Mutations in a minibinder against a bacterial pyridoxamine 5'-phosphate oxidase family protein

Target sequence: MGATERPMRRKEYEVTDTAVIRHILGRATLCRVAMVDGSEPYLVTMNCGWDGEHLLLHGAIQGRKLDILHANPRVCVEVDEDVQLVFGATGEECTANYVTVIGTGTVSFVLDSSAKNRDLNVIIGQCHPGVPKEVFPDEALSRVVVLEVQFDHLSCKAKGTTPRP

Starting binder sequence: SELQRAIDAGDAEKIKEYLQKHPEDVTSKVIIAVFFALSARDDEEAIELKQVLFELRREAEKNR

Here is the predicted structure of the unmutated complex.
């Protein structure tokens, strides 16, 4: 058995429908972004958006996470939804229901003002449905960084619930 | 105003306290202004406020 074979512990929880996984990403308003600072793991919680191809992130134009991502743009991202504790008559029946998506991929920095504006509107609209899209002033765009994550691997697990399509 | 001064200062706790007392003031313009005022922050206060704004707006729209 080669190094590329990793048995999944709970295969019955695996969700393989990529359209379902993409819809979960399109509903998420928070994600956890793990990155590698040399040999040290580093994790931040970030607001996010989904443009149909990339996970979109925004943040400060300077700071530790940007220094890390400039040196190594590889990330692992997690989102979850529908997390619920379920209590039964016995301890064996007590569990958690959840849906979680984990993805690995590469971050790119969005430099073009039009692309930044478009991505920021996606993030804002996903986090705050009903907020109209706008053309932001160049001064406002210059105070934020916009990041796009291109995933090369996505996995999804659901326990005790069926992810909404 | 008190809200505008808190936004200009990027004071996440003050913004949150104000908008929790005045959920009717969670408008699209305020959401966008807060989004940019806190864009430089990824600490727990800033993340919490961004989520609280989402929930406050949802509650205000359910009451219409």
């Amino acid at each position: 058995m080669g190094a590329t074979e990793r048995p999944m512990r709970r295969k019955e929880y695996e969700v393989t429908d990529t359209a379902v996984i993409r819809h979960i990403l399109g509903r998420a308003t928070l994600c956890r972004v793990a990155m590698v600072d040399g040999s040290e793991p580093y994790l931040v919680t970030m607001n996010c958006g989904w443009d149909g191809e990339h996970l979109l992130l925004h943040g400060a134009i300077q700071g530790r996470k940007l220094d890390i991502l400039h040196a190594n743009p590889r990330v692992c991202v997690e989102v979850d939804e529908d997390v619920q504790l379920v209590f039964g008559a016995t301890g064996e029946e007590c569990t958690a229901n959840y849906v979680t998506v984990i993805g690995t991929g590469t971050v790119s920095f969005v430099l073009d003002s039009s692309a930044k504006n478009r991505d920021l509107n996606v993030i804002i609209g996903q986090c705050h449905p009903g907020v109209p899209k706008e053309v932001f002033p160049d001064e406002a765009l210059s105070r934020v960084v916009v990041l796009e994550v291109q995933f090369d691997h996505l996995s999804c697990k659901a326990k005790g619930t069926t992810p909404r399509p | 105003s008190e809200l505008q001064r808190a936004i200009d200062a990027g004071d996440a706790e003050k913004i949150k306290e104000y908008l929790q007392k005045h959920p009717e003031d969670v408008t699209s313009k305020v959401i966008i202004a807060v989004f940019f005022a806190l864009s430089a922050r990824d600490d727990e206060e800033a993340i919490e406020l961004k989520q609280v704004l989402f929930e406050l707006r949802r509650e205000a729209e359910k009451n219409r």

All structures and effects on binding described here are computed, and none has been measured.

1. The I32R/D42E variant's engagement with the target likely fades sharply. In the starting binder, Ile32 rests against target Val131, Glu134 and Phe136, and loop residue Asp42 forms a salt bridge with target Lys65. The variant cannot be placed reliably. A charged arginine may suit the largely nonpolar patch poorly, but the mutations are not separated here. The starting binder remains the parent sequence.

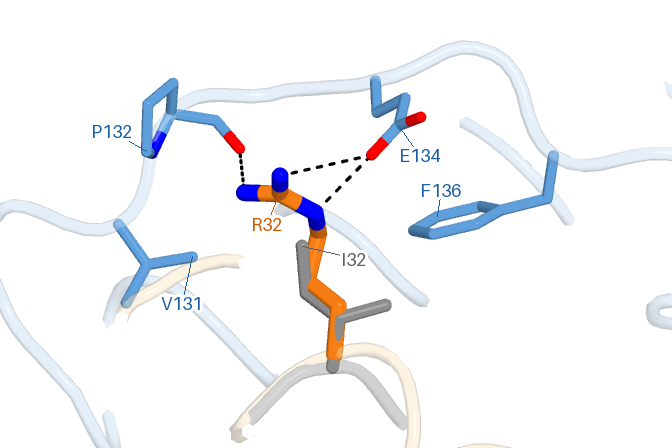
I32R near target Val131, Pro132, Glu134 and Phe136, with the old side chain gray, the new one orange and target residues blue. These views use one predicted model apiece and draw its polar contacts as dashes; the text follows the consensus of the predictions, so the two can differ.

2. K50R/R57V may leave the binder about as potent as the parent sequence. In helix 4, Lys50 lies against target Asn47, whereas Arg50 only grazes Asn47 and His128. Arginine and valine at binder position 57 both merely skim the target loop around Pro129. Neither mutation is kept.

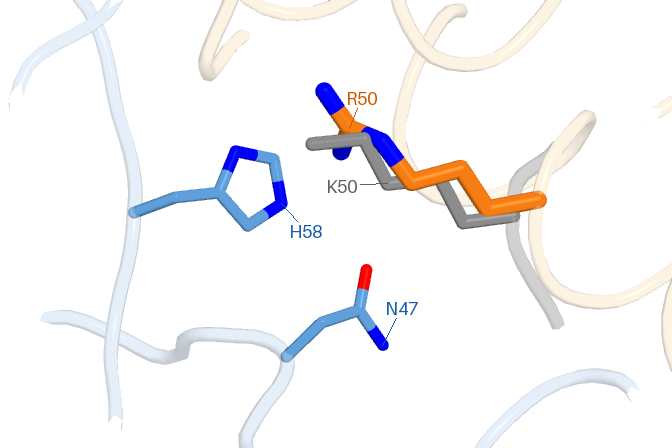
K50R near target Asn47 and His58.

3. The complex bearing I47V is likely about as tight as that of the parent sequence. Binder Ile47 contacts target Leu30 and Thr45, which the shorter valine scarcely reaches, while binder Gln51 gains a hydrogen bond to the target's Thr29 backbone. The extra methylene of isoleucine appears dispensable, but valine is not adopted.

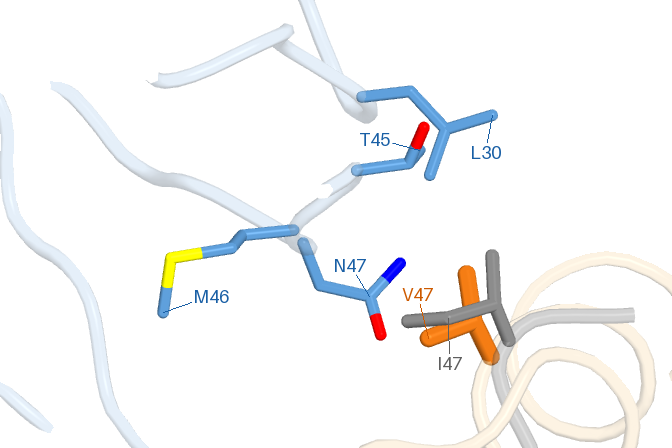
I47V near target Leu30, Thr45, Met46 and Asn47.

4. I32L is a predicted loss for binding. The helix 3 isoleucine fits against target Val131, Glu134 and Phe136, but the leucine variant has no dependable binding geometry. Since the two side chains match in size and hydrophobicity, the site probably selects for shape. Ile32 stays.

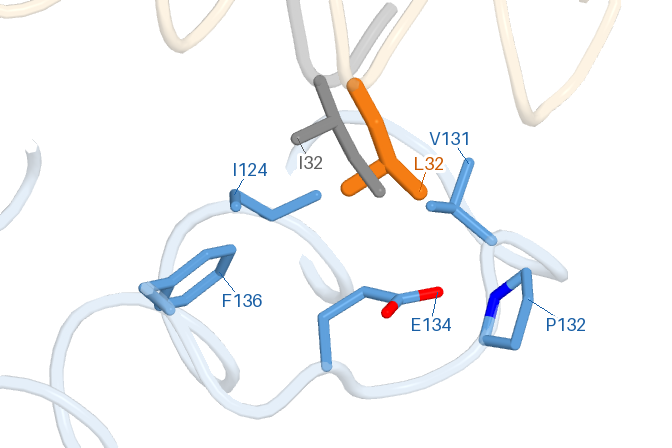
I32L near target Ile124, Val131, Pro132, Glu134 and Phe136.

5. For D42H, predicted affinity declines from the parent sequence. Histidine removes the negative charge that pairs with target Lys65, and the binder's placement becomes uncertain. Lost charge or the bulk of the ring could be responsible. Asp42 stays.

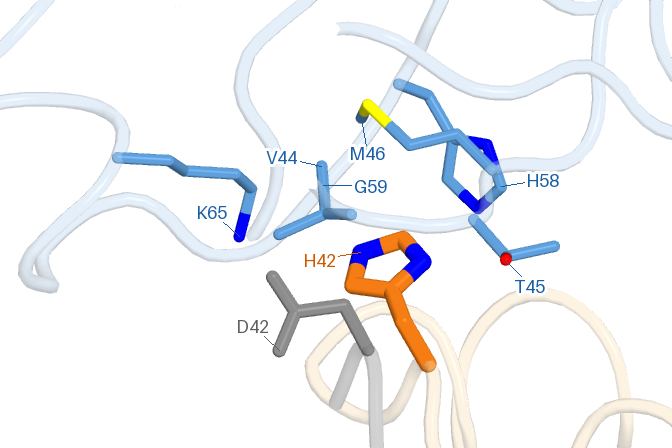
D42H near target Val44, Thr45, Met46, His58, Gly59 and Lys65.

6. With L53E, predicted binding is essentially unaffected. Binder Leu53 only brushes target His128, whereas Glu53 hydrogen-bonds to both His128 and Asn47. The binder shifts, gaining other hydrogen bonds but losing packing from its Ile47, Lys50 and Gln51 to target Thr45, Asn47 and Leu30, respectively. These changes may cancel, and the mutation is dropped.

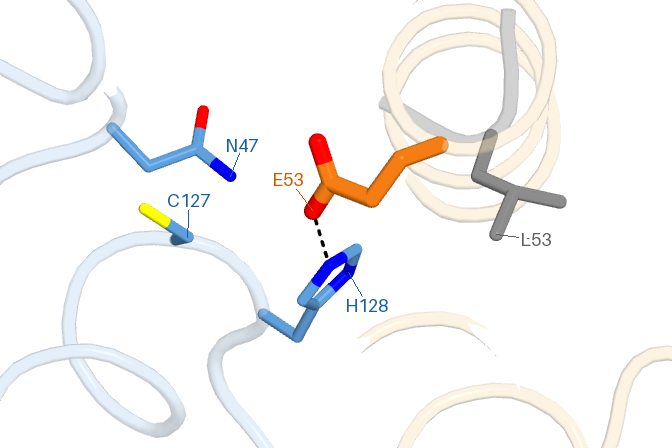
L53E near target Asn47, Cys127 and His128, with the old binder superposed on the new pose.

7. The A40E/I47P variant's engagement with the target likely intensifies. Binder Ala40 hardly reaches target Ala60, but the longer, acidic Glu40 forms a salt bridge with target Arg143. Pro47 keeps contact with target Thr45 and lies early in helix 4, where proline is often tolerated. Binder Ser39 also gains a hydrogen bond to target His58. The charge pair is a plausible contributor, although neither mutation is tested alone. This design becomes the parent sequence.

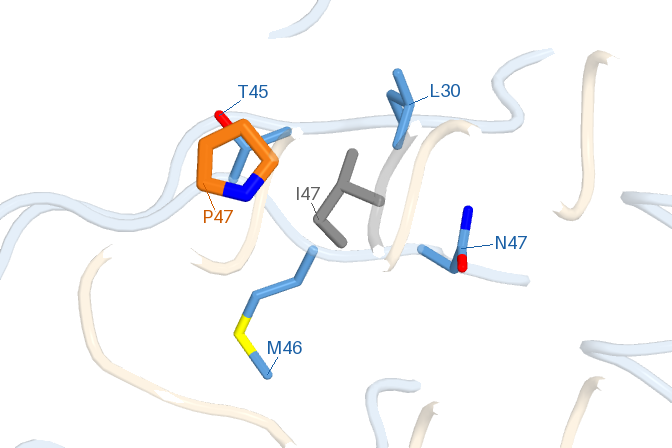
I47P near target Leu30, Thr45, Met46 and Asn47.

8. D42E may leave the binder roughly as potent as the new parent sequence. Glu42 gives up the salt bridge to target Lys65 and lies against target Gly63. That particular bridge thus seems dispensable here, and arginine becomes the likelier cause of the decline in design 1. The mutation is not kept.

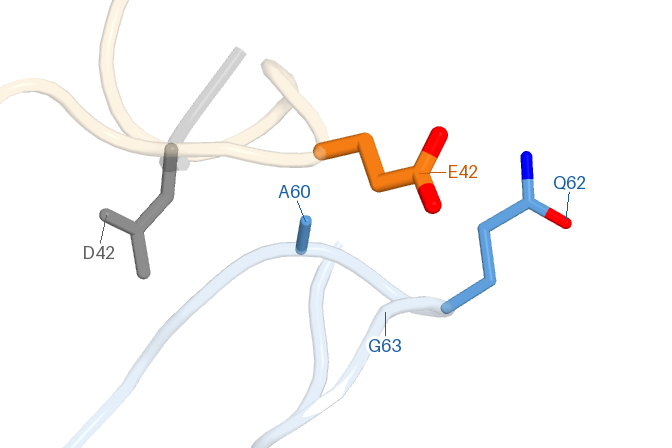
D42E near target Ala60, Gln62 and Gly63, with the old binder superposed on the new pose.

9. The complex bearing F35D is likely far looser than that of the parent sequence. Binder Phe35, in helix 3, nestles against target His58, Ile123 and Ile124, and no credible arrangement emerges with aspartate. A short, charged side chain would leave this hydrophobic surface unfilled and be costly to bury. Phe35 stays.

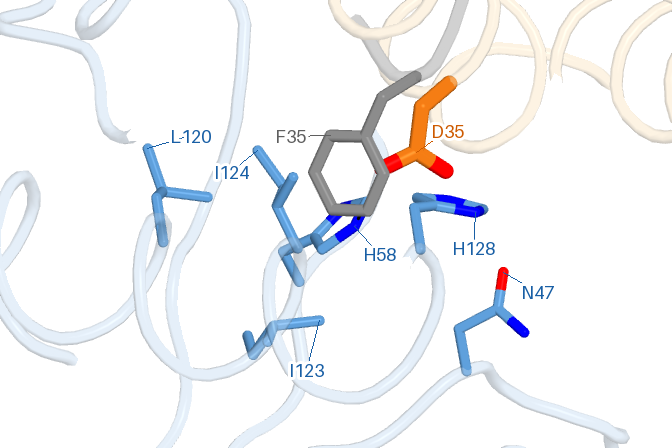
F35D near target Asn47, His58, Leu120, Ile123, Ile124 and His128.

10. K50T is a large predicted gain for binding. Binder Lys50 simply leans on target Asn47, while Thr50 also hydrogen-bonds to it and contacts target Cys127. Binder Asp42 now meets target Gly59 and Ala60, hydrogen-bonding to the Ala60 backbone. A compact hydroxyl-bearing residue may let the binder seat more snugly than lysine or the arginine of design 2. K50T is carried forward.

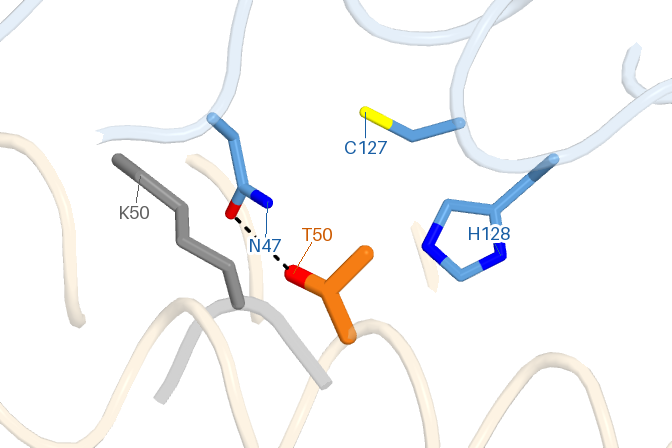
K50T near target Asn47, Cys127 and His128, with the old binder superposed on the new pose.

11. For E48F, predicted affinity improves over the parent sequence. Binder Glu48, in helix 4, has no lasting target contact, but Phe48 covers target Leu30 and Thr45. Neighboring Pro47 leaves Leu30, meets target Met46 and makes a backbone hydrogen bond to target Asn47. Burying nonpolar strand surface under the ring probably accounts for the gain. E48F joins the parent sequence.

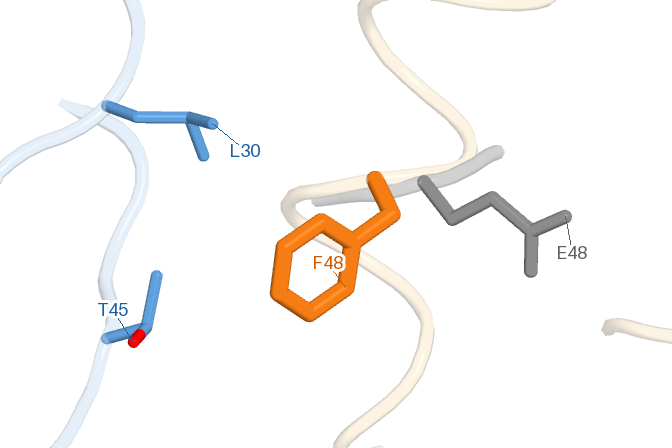
E48F near target Leu30 and Thr45.

12. With Q51V, predicted binding is about unchanged. Binder Gln51 by now only skims target Thr29, and Val51 contacts target Leu30. The added contact may be worth little because binder Phe48 already covers that leucine. Gln51 is retained.

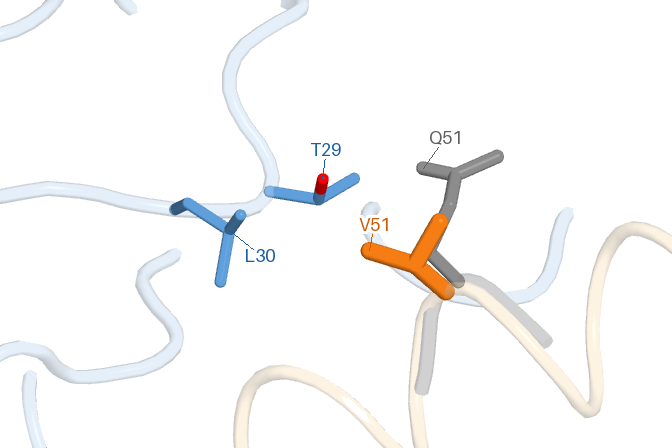
Q51V near target Thr29 and Leu30.

13. The F35V/D42E variant's engagement with the target likely fades. Of target His58, Leu120, Ile123 and Ile124, all touched by binder Phe35, valine reaches only Ile124. Glu42 keeps the salt bridge to target Lys65 but loses the packing and hydrogen bond at target Ala60. The smaller residue at position 35 is the likelier cause, although D42E was neutral only in an earlier background and may contribute now. Neither is kept.

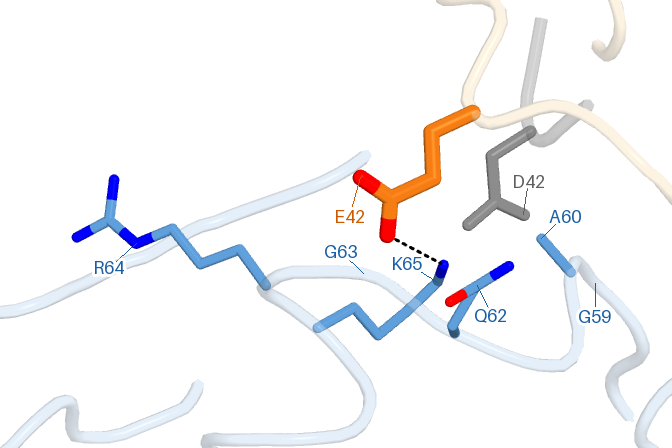
D42E near target Gly59, Ala60, Gln62, Gly63, Arg64 and Lys65.

14. R58K may leave the binder as potent as the parent sequence. Neither side chain at this helix 4 position engages the target consistently, and the charge is conserved. Binder Arg58 stays.

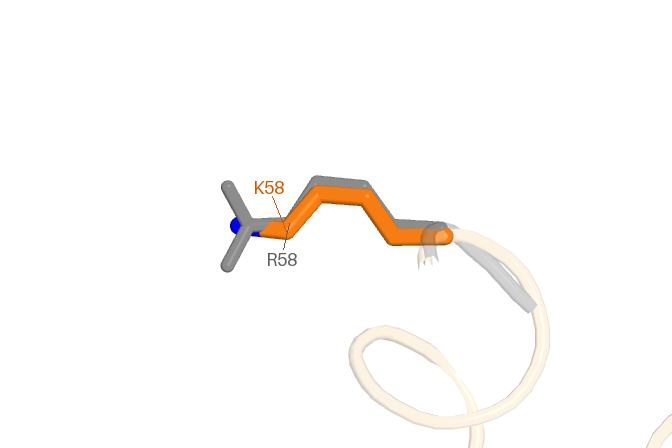
R58K, with no target residue close enough to be drawn.

15. The complex bearing I32Q/F35Y is likely far looser than that of the parent sequence. Gln32 stays against target Val131 and Phe136, trades Glu134 for Ile124 and hydrogen-bonds to the Pro132 backbone. Tyr35 hydrogen-bonds to target His58 but loses Leu120, and binder Phe48 loses target Leu30. The new bonds may not repay the cost of burying polar groups in a hydrophobic site, though the share of each mutation is unknown. Both are discarded.

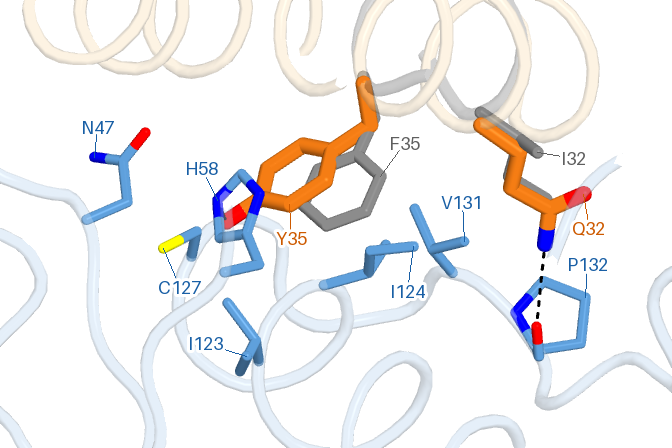
F35Y and I32Q near target Asn47, His58, Ile123, Ile124, Cys127, Val131 and Pro132.

16. E17A/R58K is predicted to be binding-neutral. Binder positions 17, in helix 2, and 58 make no persistent target contact before or after mutation. The parent sequence is unchanged.

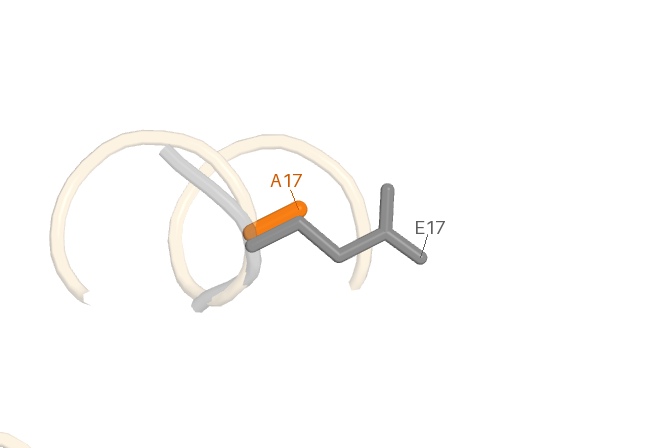
E17A, with no target residue close enough to be drawn.

17. For E17A/Q51V, predicted affinity shows no real departure from the parent sequence. Binder position 17 remains off the interface, and Val51 again exchanges a glancing contact with target Thr29 for packing against Leu30, as in design 12. Neither mutation is adopted.

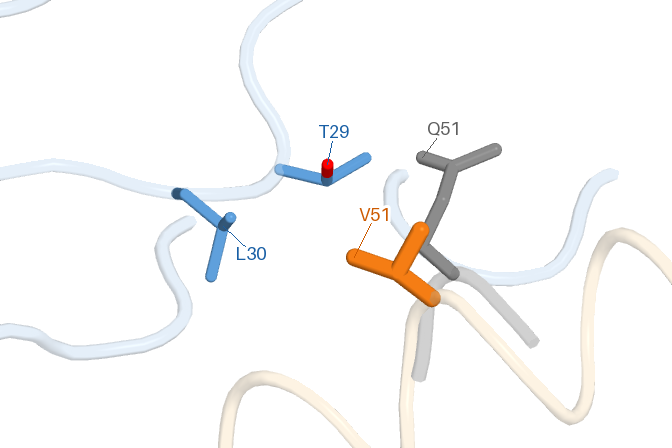
Q51V near target Thr29 and Leu30.

The best design overall is design 11, which carries A40E/I47P/E48F/K50T. It has a confidently modelled interface and is predicted to bind far better than the starting binder.

Final binder sequence: SELQRAIDAGDAEKIKEYLQKHPEDVTSKVIIAVFFALSERDDEEAPFLTQVLFELRREAEKNR

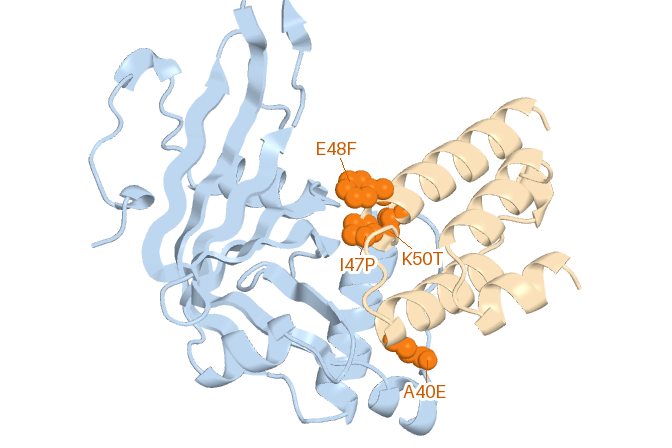
The final complex, with the target pale blue, the binder pale orange and side chains that differ from the start as orange spheres.

The predictions favor a binder whose helix 3 presents a closely fitted hydrophobic face. Ile32 lies on target Val131 and Phe136, and Phe35 on target His58, Leu120, Ile123 and Ile124. Binder Ile31 and Phe36 extend this face but were not varied. At its edge, the favored design has acidic residues opposite basic ones: Glu40 faces target Arg143, and Asp42 faces target Lys65 while bonding to the Ala60 backbone. Binder Ser39 hydrogen-bonds to target His58 and Ala60.

In helix 4, the predictions favor a small hydrogen-bonding threonine at position 50, against target Asn47 and Cys127, and a phenylalanine at position 48, over target Leu30 and Thr45. Pro47 fits beside them, though its benefit is not separated from that of Glu40. The mutations tried at binder positions 17, 51, 53, 57 and 58 make little predicted difference. The changes to avoid are histidine at position 42, aspartate at position 35 and even the conservative leucine at position 32. Every design that replaces Ile32 or Phe35 is predicted to bind more weakly, even when it adds hydrogen bonds.